How does a small protein grip a surface that mixes oily and charged side chains? Burying a hydrophobic group is favorable, but a polar group stripped of its water needs a new partner. That is the problem posed by a site of helices, strands and loops on our target, a type II toxin-antitoxin system RelE/ParE family toxin from Bacillota.

The target's sequence is: MYNILFYEDEEGNRPVESFINQLDVAALNNKNARVQLEQIIYCLNRLEDKGTRAGEKFTKRISGEIWELRPGNNRILFFGWNGNHFVLLHHFAKTTQKTPPREIVIARRRMDNWLARNGRSD

We begin with this 85-residue minibinder: DIERLDLTGKSEAEIRAVFAEVRARARARGLSTAPLRVRKEGEELGSTISFVASPSSGASSAPSLSELKLLLELRRIARRAARRR

Structure prediction before any mutation:
């Protein structure tokens, strides 16, 4: 069982949480948004329960400590923190088979920022 | 503790206010929120929220998945109440 957290910058912005909230609000009247939301929540529940042992259809290691969660046509980059946590850093829509380098750069910058502010206990 | 909620007719802003209060109470007590449990009424209009003992992450005030799930469930309850009418 893992604790899943949403990255928050110094200004209080929460990019991944905000995206999921937007999907939930839209899901009332938009079937595509509802399907995306359901896929994301399912994959997050798998990550919470199994960690990165959920299988390659759900998670994939991308670069260094950065992993990718693969809900449908959405992607969420995350990393493991303090042994039993995952921090969700960045979301993007899948457009190619390989994760674009620019998305990895954003996630790594946010990971470095998170660690600078919150530390690492291991 | 279990807290009874009446979400009938609440707007998105009111739902967010309920969410913020529940989250603040849980964090002040070092608790987390469990998934909502529907009790007694058989219909979700009388749903309850359980607070369970869980070590908070000692290192962060960042929002958690369990807190997001609470907000999503409060919306679902409010939507069902509106539809049943």
């Amino acid at each position: 069982m893992y604790n899943i957290l949403f990255y928050e910058d110094e200004e209080g912005n929460r990019p991944v949480e905000s995206f999921i909230n937007q999907l939930d609000v839209a899901a009332l009247n938009n079937k595509n948004a509802r399907v995306q939301l359901e896929q994301i929540i399912y994959c997050l529940n798998r990550l919470e329960d199994k960690g990165t042992r959920a299988g390659e259809k759900f998670t994939k290691r991308i670069s260094g400590e950065i992993w990718e969660l693969r809900p449908g046509n959405n992607r969420i980059l995350f990393f493991g923190w303090n042994g039993n946590h995952f921090v969700l850093l960045h979301h993007f829509a899948k457009t190619t088979q390989k994760t674009p380098p620019r998305e990895i750069v954003i996630a790594r910058r946010r990971m470095d920022n998170w660690l600078a502010r919150n530390g690492r206990s291991d | 503790d279990i807290e009874r909620l009446d979400l009938t007719g609440k707007s998105e802003a009111e739902i967010r206010a309920v969410f913020a209060e529940v989250r603040a109470r849980a964090r002040a007590r070092g608790l987390s929120t469990a998934p909502l449990r529907v009790r007694k009424e058989g219909e979700e209009l009388g749903s309850t929220i359980s607070f369970v003992a869980s070590p908070s992450s000692g290192a962060s005030s960042a929002p958690s998945l369990s807190e997001l799930k609470l907000l999503l469930e409060l919306r679902r309850i409010a939507r069902r109440a509106a539809r049943r009418r």

All structures and binding outcomes here come from computation, not measurement. Each variant is compared with the working design, the best so far, and residues are the binder's unless assigned to the target.

What happens if we combine R23E in helix 1 with L68I in helix 2?

Result: Predicted affinity falls. In the working design, Arg23 lies near the like-charged target Arg14, and Leu68 rests against target Phe6 and Ile20. Glutamate could ease the repulsion, while isoleucine branches closer to the backbone and could fit less well. The variant cannot be placed reliably, however, and we cannot separate the two mutations.

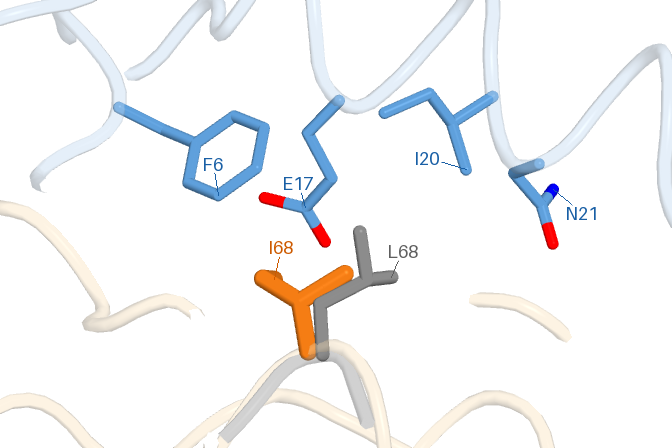
L68I beside target Phe6 and Ile20, with the old side chain gray, the new one orange and target residues blue. Only one of the repeated predictions is pictured each time, with dashes for its possible hydrogen bonds; the discussion ignores those that don't recur across predictions.

What about an aromatic ring at that position, L68Y alone?

Result: This is predicted to diminish binding greatly, and no dependable binding arrangement emerges. The space that leucine fills against target Phe6 and Ile20 may not accommodate a rigid ring with a polar tip.

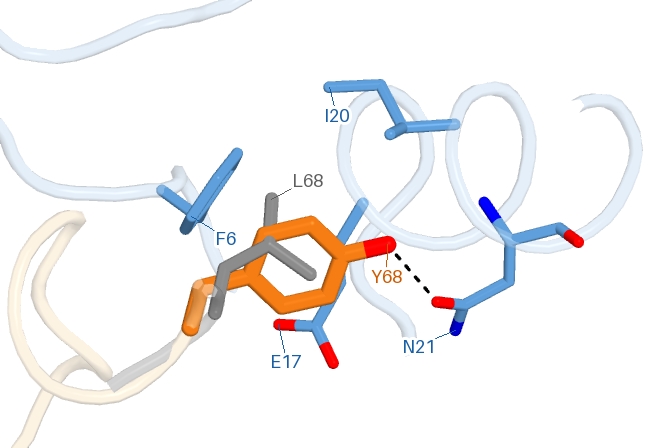
L68Y with target Phe6, Glu17, Ile20 and Asn21.

One helical turn along, what does L72V do?

Result: It is expected to reduce affinity. Leu72 touches target Asp24 and Ile41, whereas valine reaches only the aspartate, suggesting that hydrophobic reach matters. Arg79 also loses its salt bridge and hydrogen bond to target Asp24.

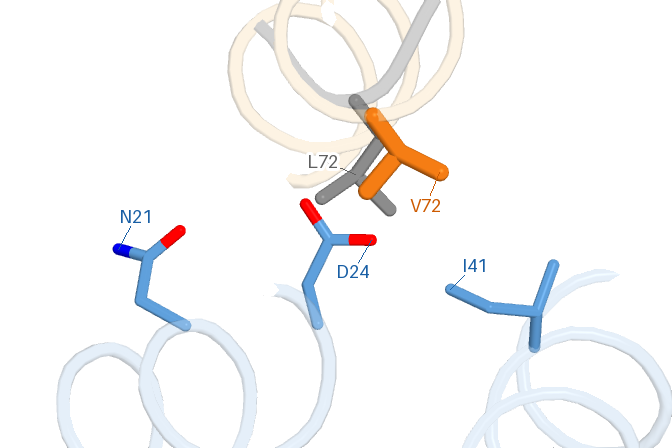
L72V near target Asp24 and Ile41.

How does R23L fare alongside L65F in helix 2?

Result: Predicted affinity is about the same, so neither is kept. Leu23 removes the charge near target Arg14 and makes no lasting contact. Like Leu65, Phe65 forms a backbone hydrogen bond with target Ile4 and lies against target Ile4 and Leu44, but it trades target Phe6 for Ile41, Asn45 and Glu48. Gains and losses may cancel.

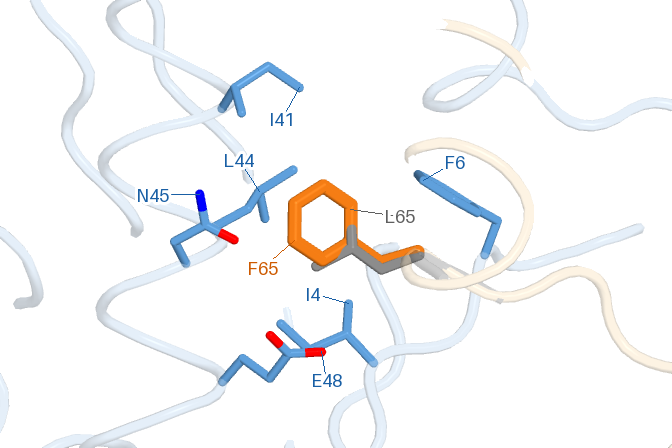
L65F among target Ile4, Phe6, Ile41 and Leu44.

What follows from S64T, in the loop before helix 2, together with L68H?

Result: Predicted affinity falls sharply, leaving the binder's placement uncertain. Ser64 only grazes target Ile4, Leu5 and Phe6, while Leu68 sits against target Phe6 and Ile20. A polar histidine on that oily patch is a plausible cause, though this pair does not isolate it.

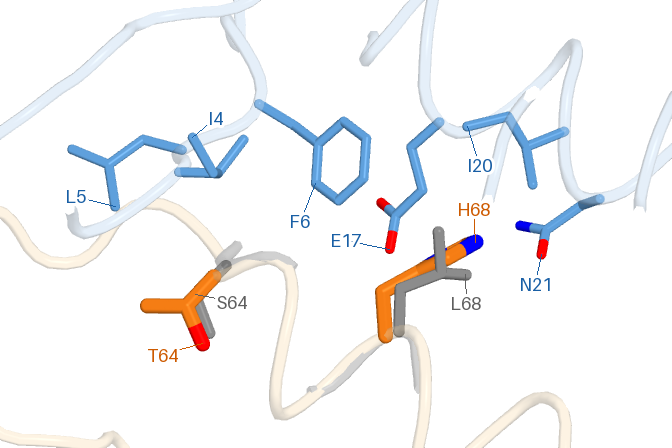
S64T and L68H near target Ile4, Leu5, Phe6 and Ile20.

And histidine further along the helix, L72H?

Result: It is expected to reduce affinity greatly. There is no trustworthy complex to inspect, but a polar ring may be a poor substitute for leucine against target Asp24 and Ile41.

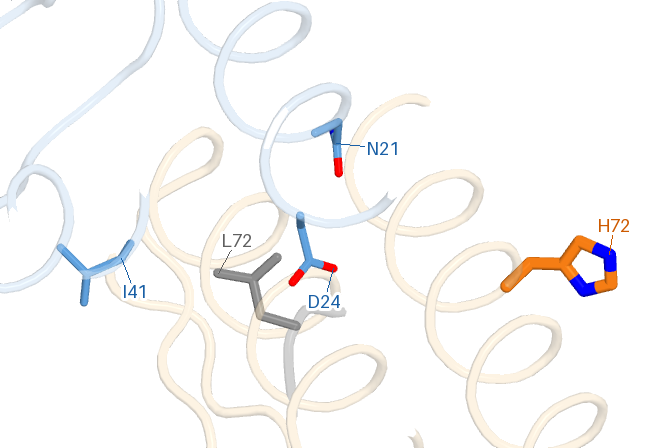
L72H, overlaid on the working design's pose, near target Asp24 and Ile41.

Suppose we change two leucines at once, with L65N and L68M?

Result: The pair is predicted to diminish binding severely, and the model settles on no clear arrangement. Together these leucines cover target Ile4, Phe6, Ile20 and Leu44. Asparagine is polar and methionine more flexible, so either could disturb that packing.

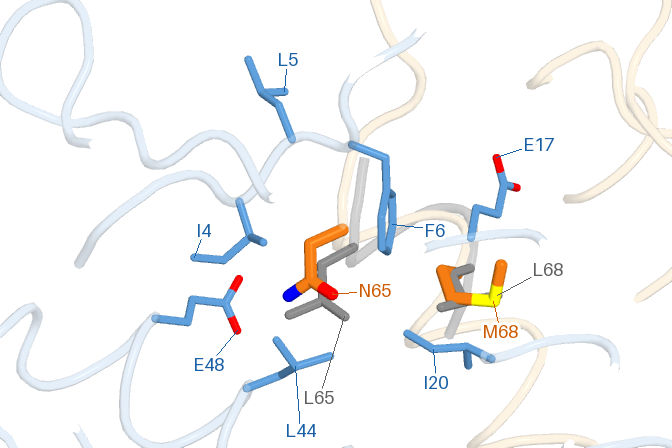
L65N and L68M with target Ile4, Phe6, Ile20 and Leu44.

What does a negative charge in helix 2, L71E, bring?

Result: Predicted affinity hardly moves, and the working design stands. Leu71 merely brushes target Asn21, so there seems little to lose. Glu71 lies near the like-charged target Glu17, and Arg79 loses its hydrogen bond to the backbone of target Asp24, without evident net cost.

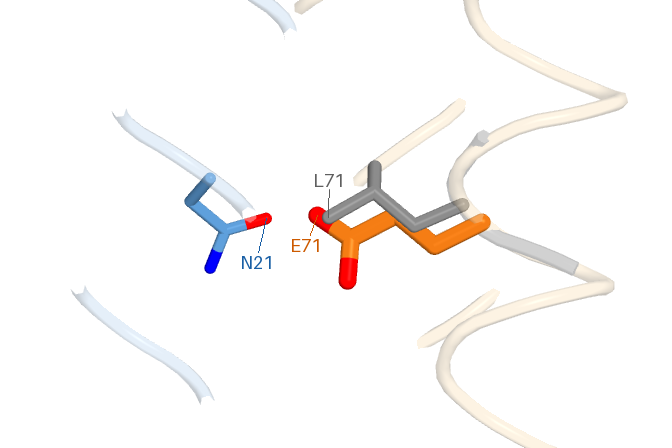
L71E beside target Asn21.

What if R75K exchanges one positive side chain for another in this helix?

Result: Affinity is expected to hold steady, and we keep arginine. Lysine preserves the salt bridge to target Asp24 but gives up the packing there and a hydrogen bond to target Asn21. Arg79 again loses its hydrogen bond. Charge may be the main contribution at position 75.

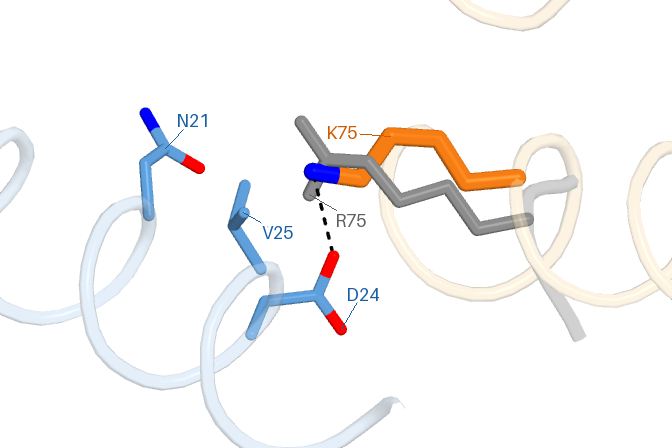
R75K with target Asn21, Asp24 and Val25.

Back in the loop before helix 2, what does S57G do?

Result: Predicted affinity rises, and S57G joins the working design. Ser57 hydrogen-bonds to target His85, whereas glycine just skims target Asn82. Elsewhere, Arg16 gains a salt bridge to target Glu17 while nearing the positive target Arg14, and Arg79 loses its hydrogen bond. Glycine's backbone freedom may let the binder settle more favorably.

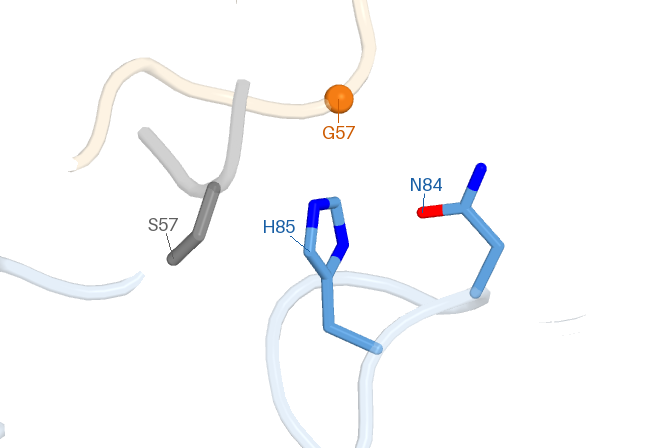
S57G near target Asn84 and His85, with the old binder overlaid on the new pose.

What happens when L65A shortens a side chain in helix 2?

Result: Predicted affinity falls steeply, with no reliable placement of the binder. Leu65 spans target Ile4, Phe6 and Leu44, and in this design a methyl group is apparently too little to replace it.

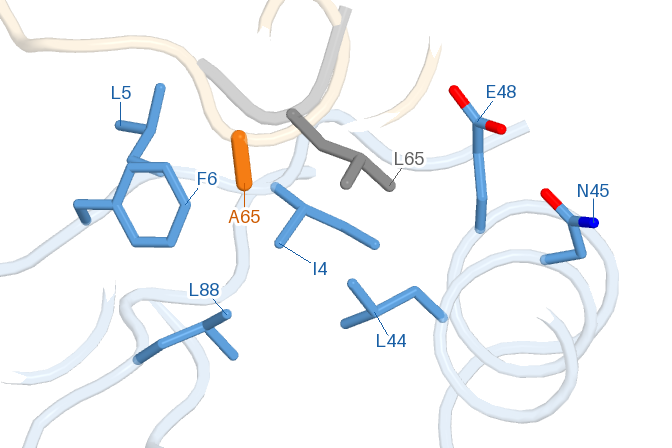
L65A among target Ile4, Phe6 and Leu44.

How about adding a methyl group with S32T, in the loop after helix 1?

Result: This is expected to reduce affinity. Ser32 lightly touches target Asn3 and His85, while threonine has no persistent contact, and Ser60 loses its packing against target Trp114. The branched side chain may shift how the loops sit.

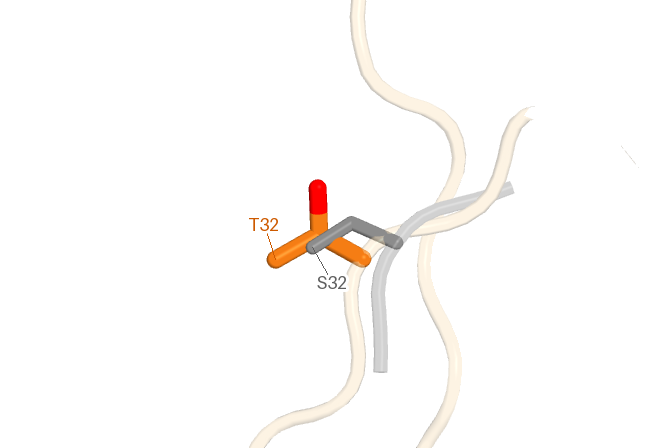
S32T, with the old binder overlaid on the new pose and no target residue close enough to draw.

What does L68I do when paired with R79E, also in helix 2?

Result: Predicted affinity falls, and the binder sits differently. Residue 68 moves from target Phe6 and Ile20 to target Asp24, Leu37 and Ile41. Arg79's salt bridge to target Asp24 and contact with target Leu28 give way to a bridge between Glu79 and target Arg34. Either mutation could drive the shift, and the new contacts evidently do not repay the old.

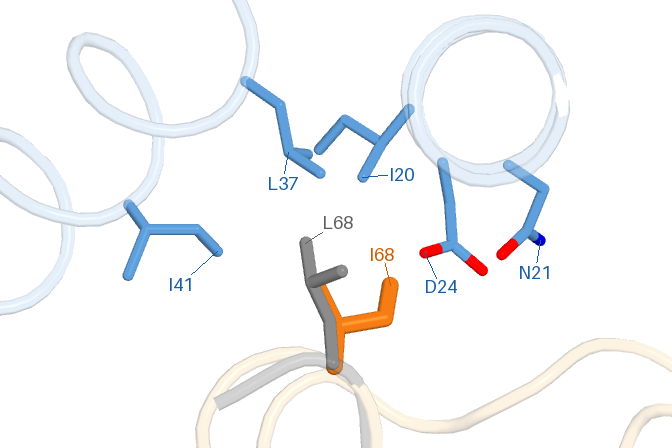
L68I near target Ile20, Asp24, Leu37 and Ile41, with the old binder overlaid on the new pose.

What comes of S47G in strand 3 plus E73R in helix 2?

Result: The pair is predicted to boost binding greatly, and both are carried forward. Neither position holds a target contact before or after. New hydrogen bonds appear elsewhere: Arg27 to the backbone of target Arg117, the Thr33 backbone to target Asn3, and Ser54 to target Asn82. An indirect effect of shape or charge is plausible, but neither mutation alone can be credited.

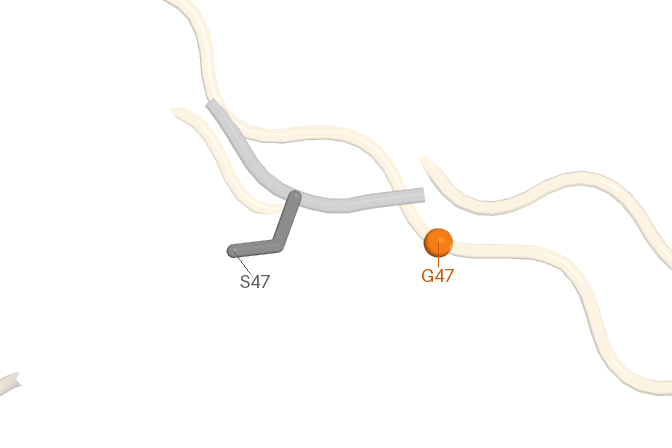
S47G, with the old binder overlaid on the new pose and no target residue near enough to show.

What if P55H replaces a loop proline?

Result: It is expected to reduce affinity sharply. Both side chains only graze target Asn82, so the contacts do not explain this. Proline's restricted backbone may help hold the loop in shape.

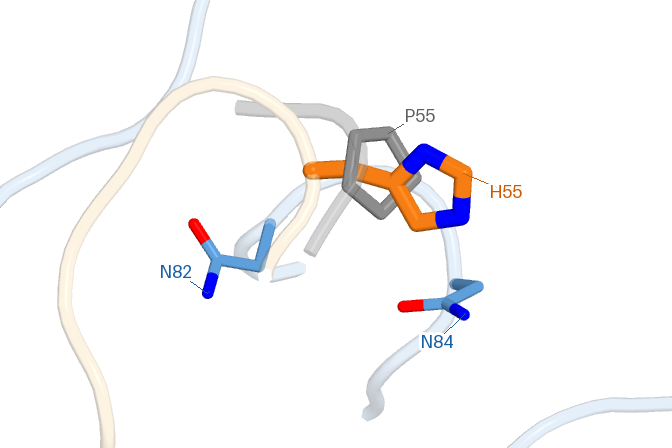
P55H beside target Asn82 and Asn84.

How does R27N in helix 1 fare?

Result: It is predicted to diminish binding. Arg27 hydrogen-bonds to target Asn118 and the backbone of target Arg117, and asparagine, probably too short, keeps neither bond. Ser54 and Gly58 also lose their hydrogen bonds to target Asn82, and Leu65 its contact with target Phe6.

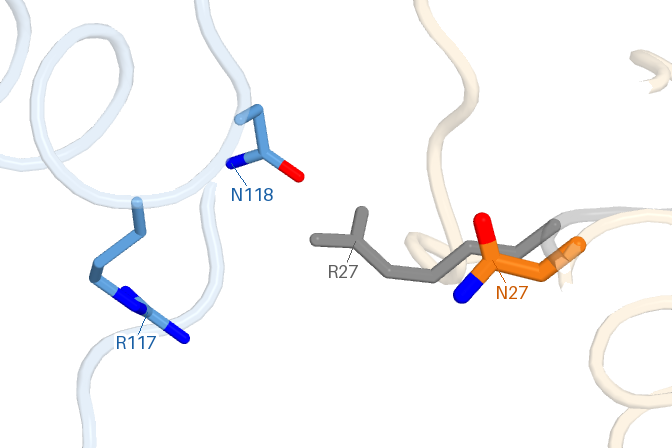
R27N with target Arg117 and Asn118.

What does G46E do in strand 3?

Result: It is expected to enhance affinity and enters the working design. Neither glycine nor glutamate steadily touches the target, so the contacts offer no explanation. The effect may lie within the binder's own fold.

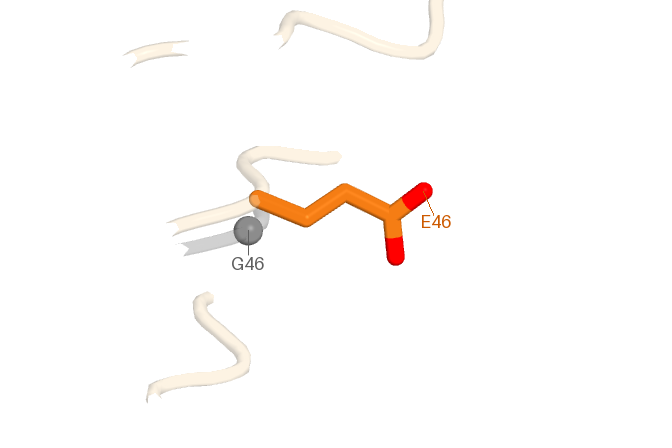
G46E, with no target residue close enough to draw.

What does L65A do in the present working design?

Result: Predicted affinity is essentially unchanged, and leucine stays. Alanine loses target Leu44 but retains target Ile4 and Phe6, along with the backbone hydrogen bond. Pro35 gains contact with target Tyr2 and Lys69 with target Ile41, while Arg23 leaves target Arg14 and Leu68 leaves target Glu17. The intervening mutations may make the interface less dependent on this leucine, so a mutation's cost depends on its background.

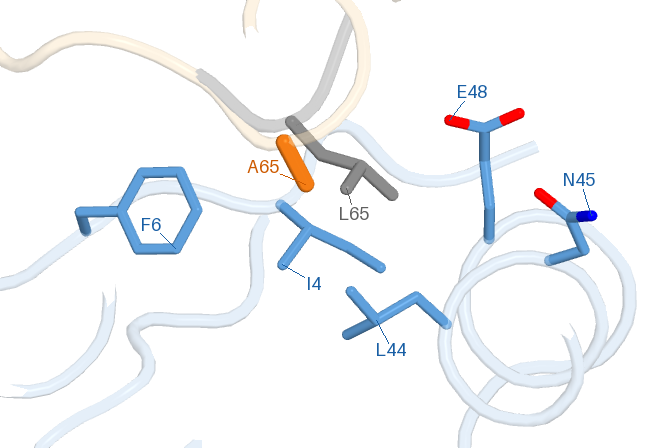
L65A with target Ile4, Phe6, Leu44, Asn45 and Glu48.

What about an amide in helix 2, L72N?

Result: Predicted affinity falls heavily, although asparagine touches target Asp24 as leucine does. Hydrogen bonds from Ala59 to target Asn118 and Arg75 to target Asn21 disappear, as does Leu65's contact with target Phe6. Arg75 gains contact with target Val25, and Arg76 a salt bridge to target Asp24. Asparagine's polarity and low helix propensity may outweigh these gains.

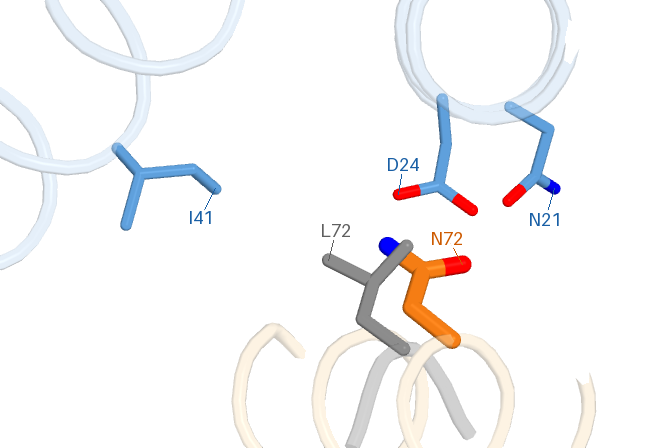
L72N near target Asn21, Asp24 and Ile41.

The best design overall carries G46E, S47G, S57G and E73R, and is predicted to bind far better than the start, with a confidently modelled interface: DIERLDLTGKSEAEIRAVFAEVRARARARGLSTAPLRVRKEGEELEGTISFVASPSGGASSAPSLSELKLLLRLRRIARRAARRR

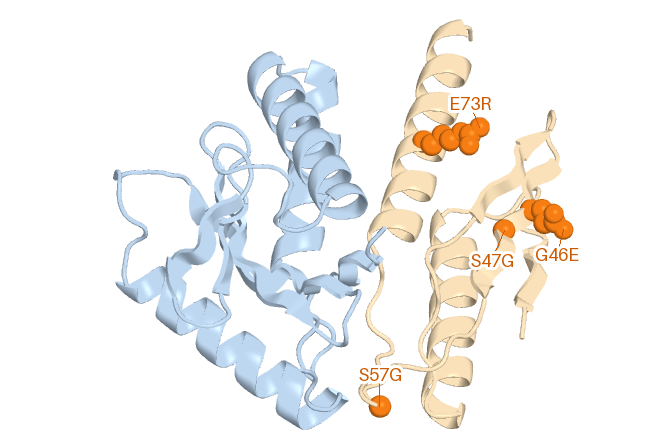
The whole final complex, with the target pale blue, the binder pale orange and side chains that differ from the start as orange spheres.

So what does this target want? The predictions favor a helix presenting leucines: Leu65 on target Ile4, Phe6 and Leu44, Leu68 on target Phe6 and Ile20, and Leu72 against target Asp24. Every variant altering position 68 or 72 lowers predicted affinity, though at 68 only tyrosine is tested alone. Position 65 accepts phenylalanine or alanine in particular backgrounds, and backbone hydrogen bonds from Pro63 and Leu65 secure the target's strand.

Around that center, the predictions favor positive side chains facing acids: Lys69 at target Glu48, and Arg75 (or lysine) and Arg79 at target Asp24. They also favor a long hydrogen-bond donor at 27, and a loop containing Pro55 and Gly57 that lies along target Trp81, Asn82 and Trp114. They argue against rings at 68 and 72, polar or shorter side chains at 72, and threonine at 32. They also reward looking beyond the interface, since three of the four retained mutations make no steady contact with the target.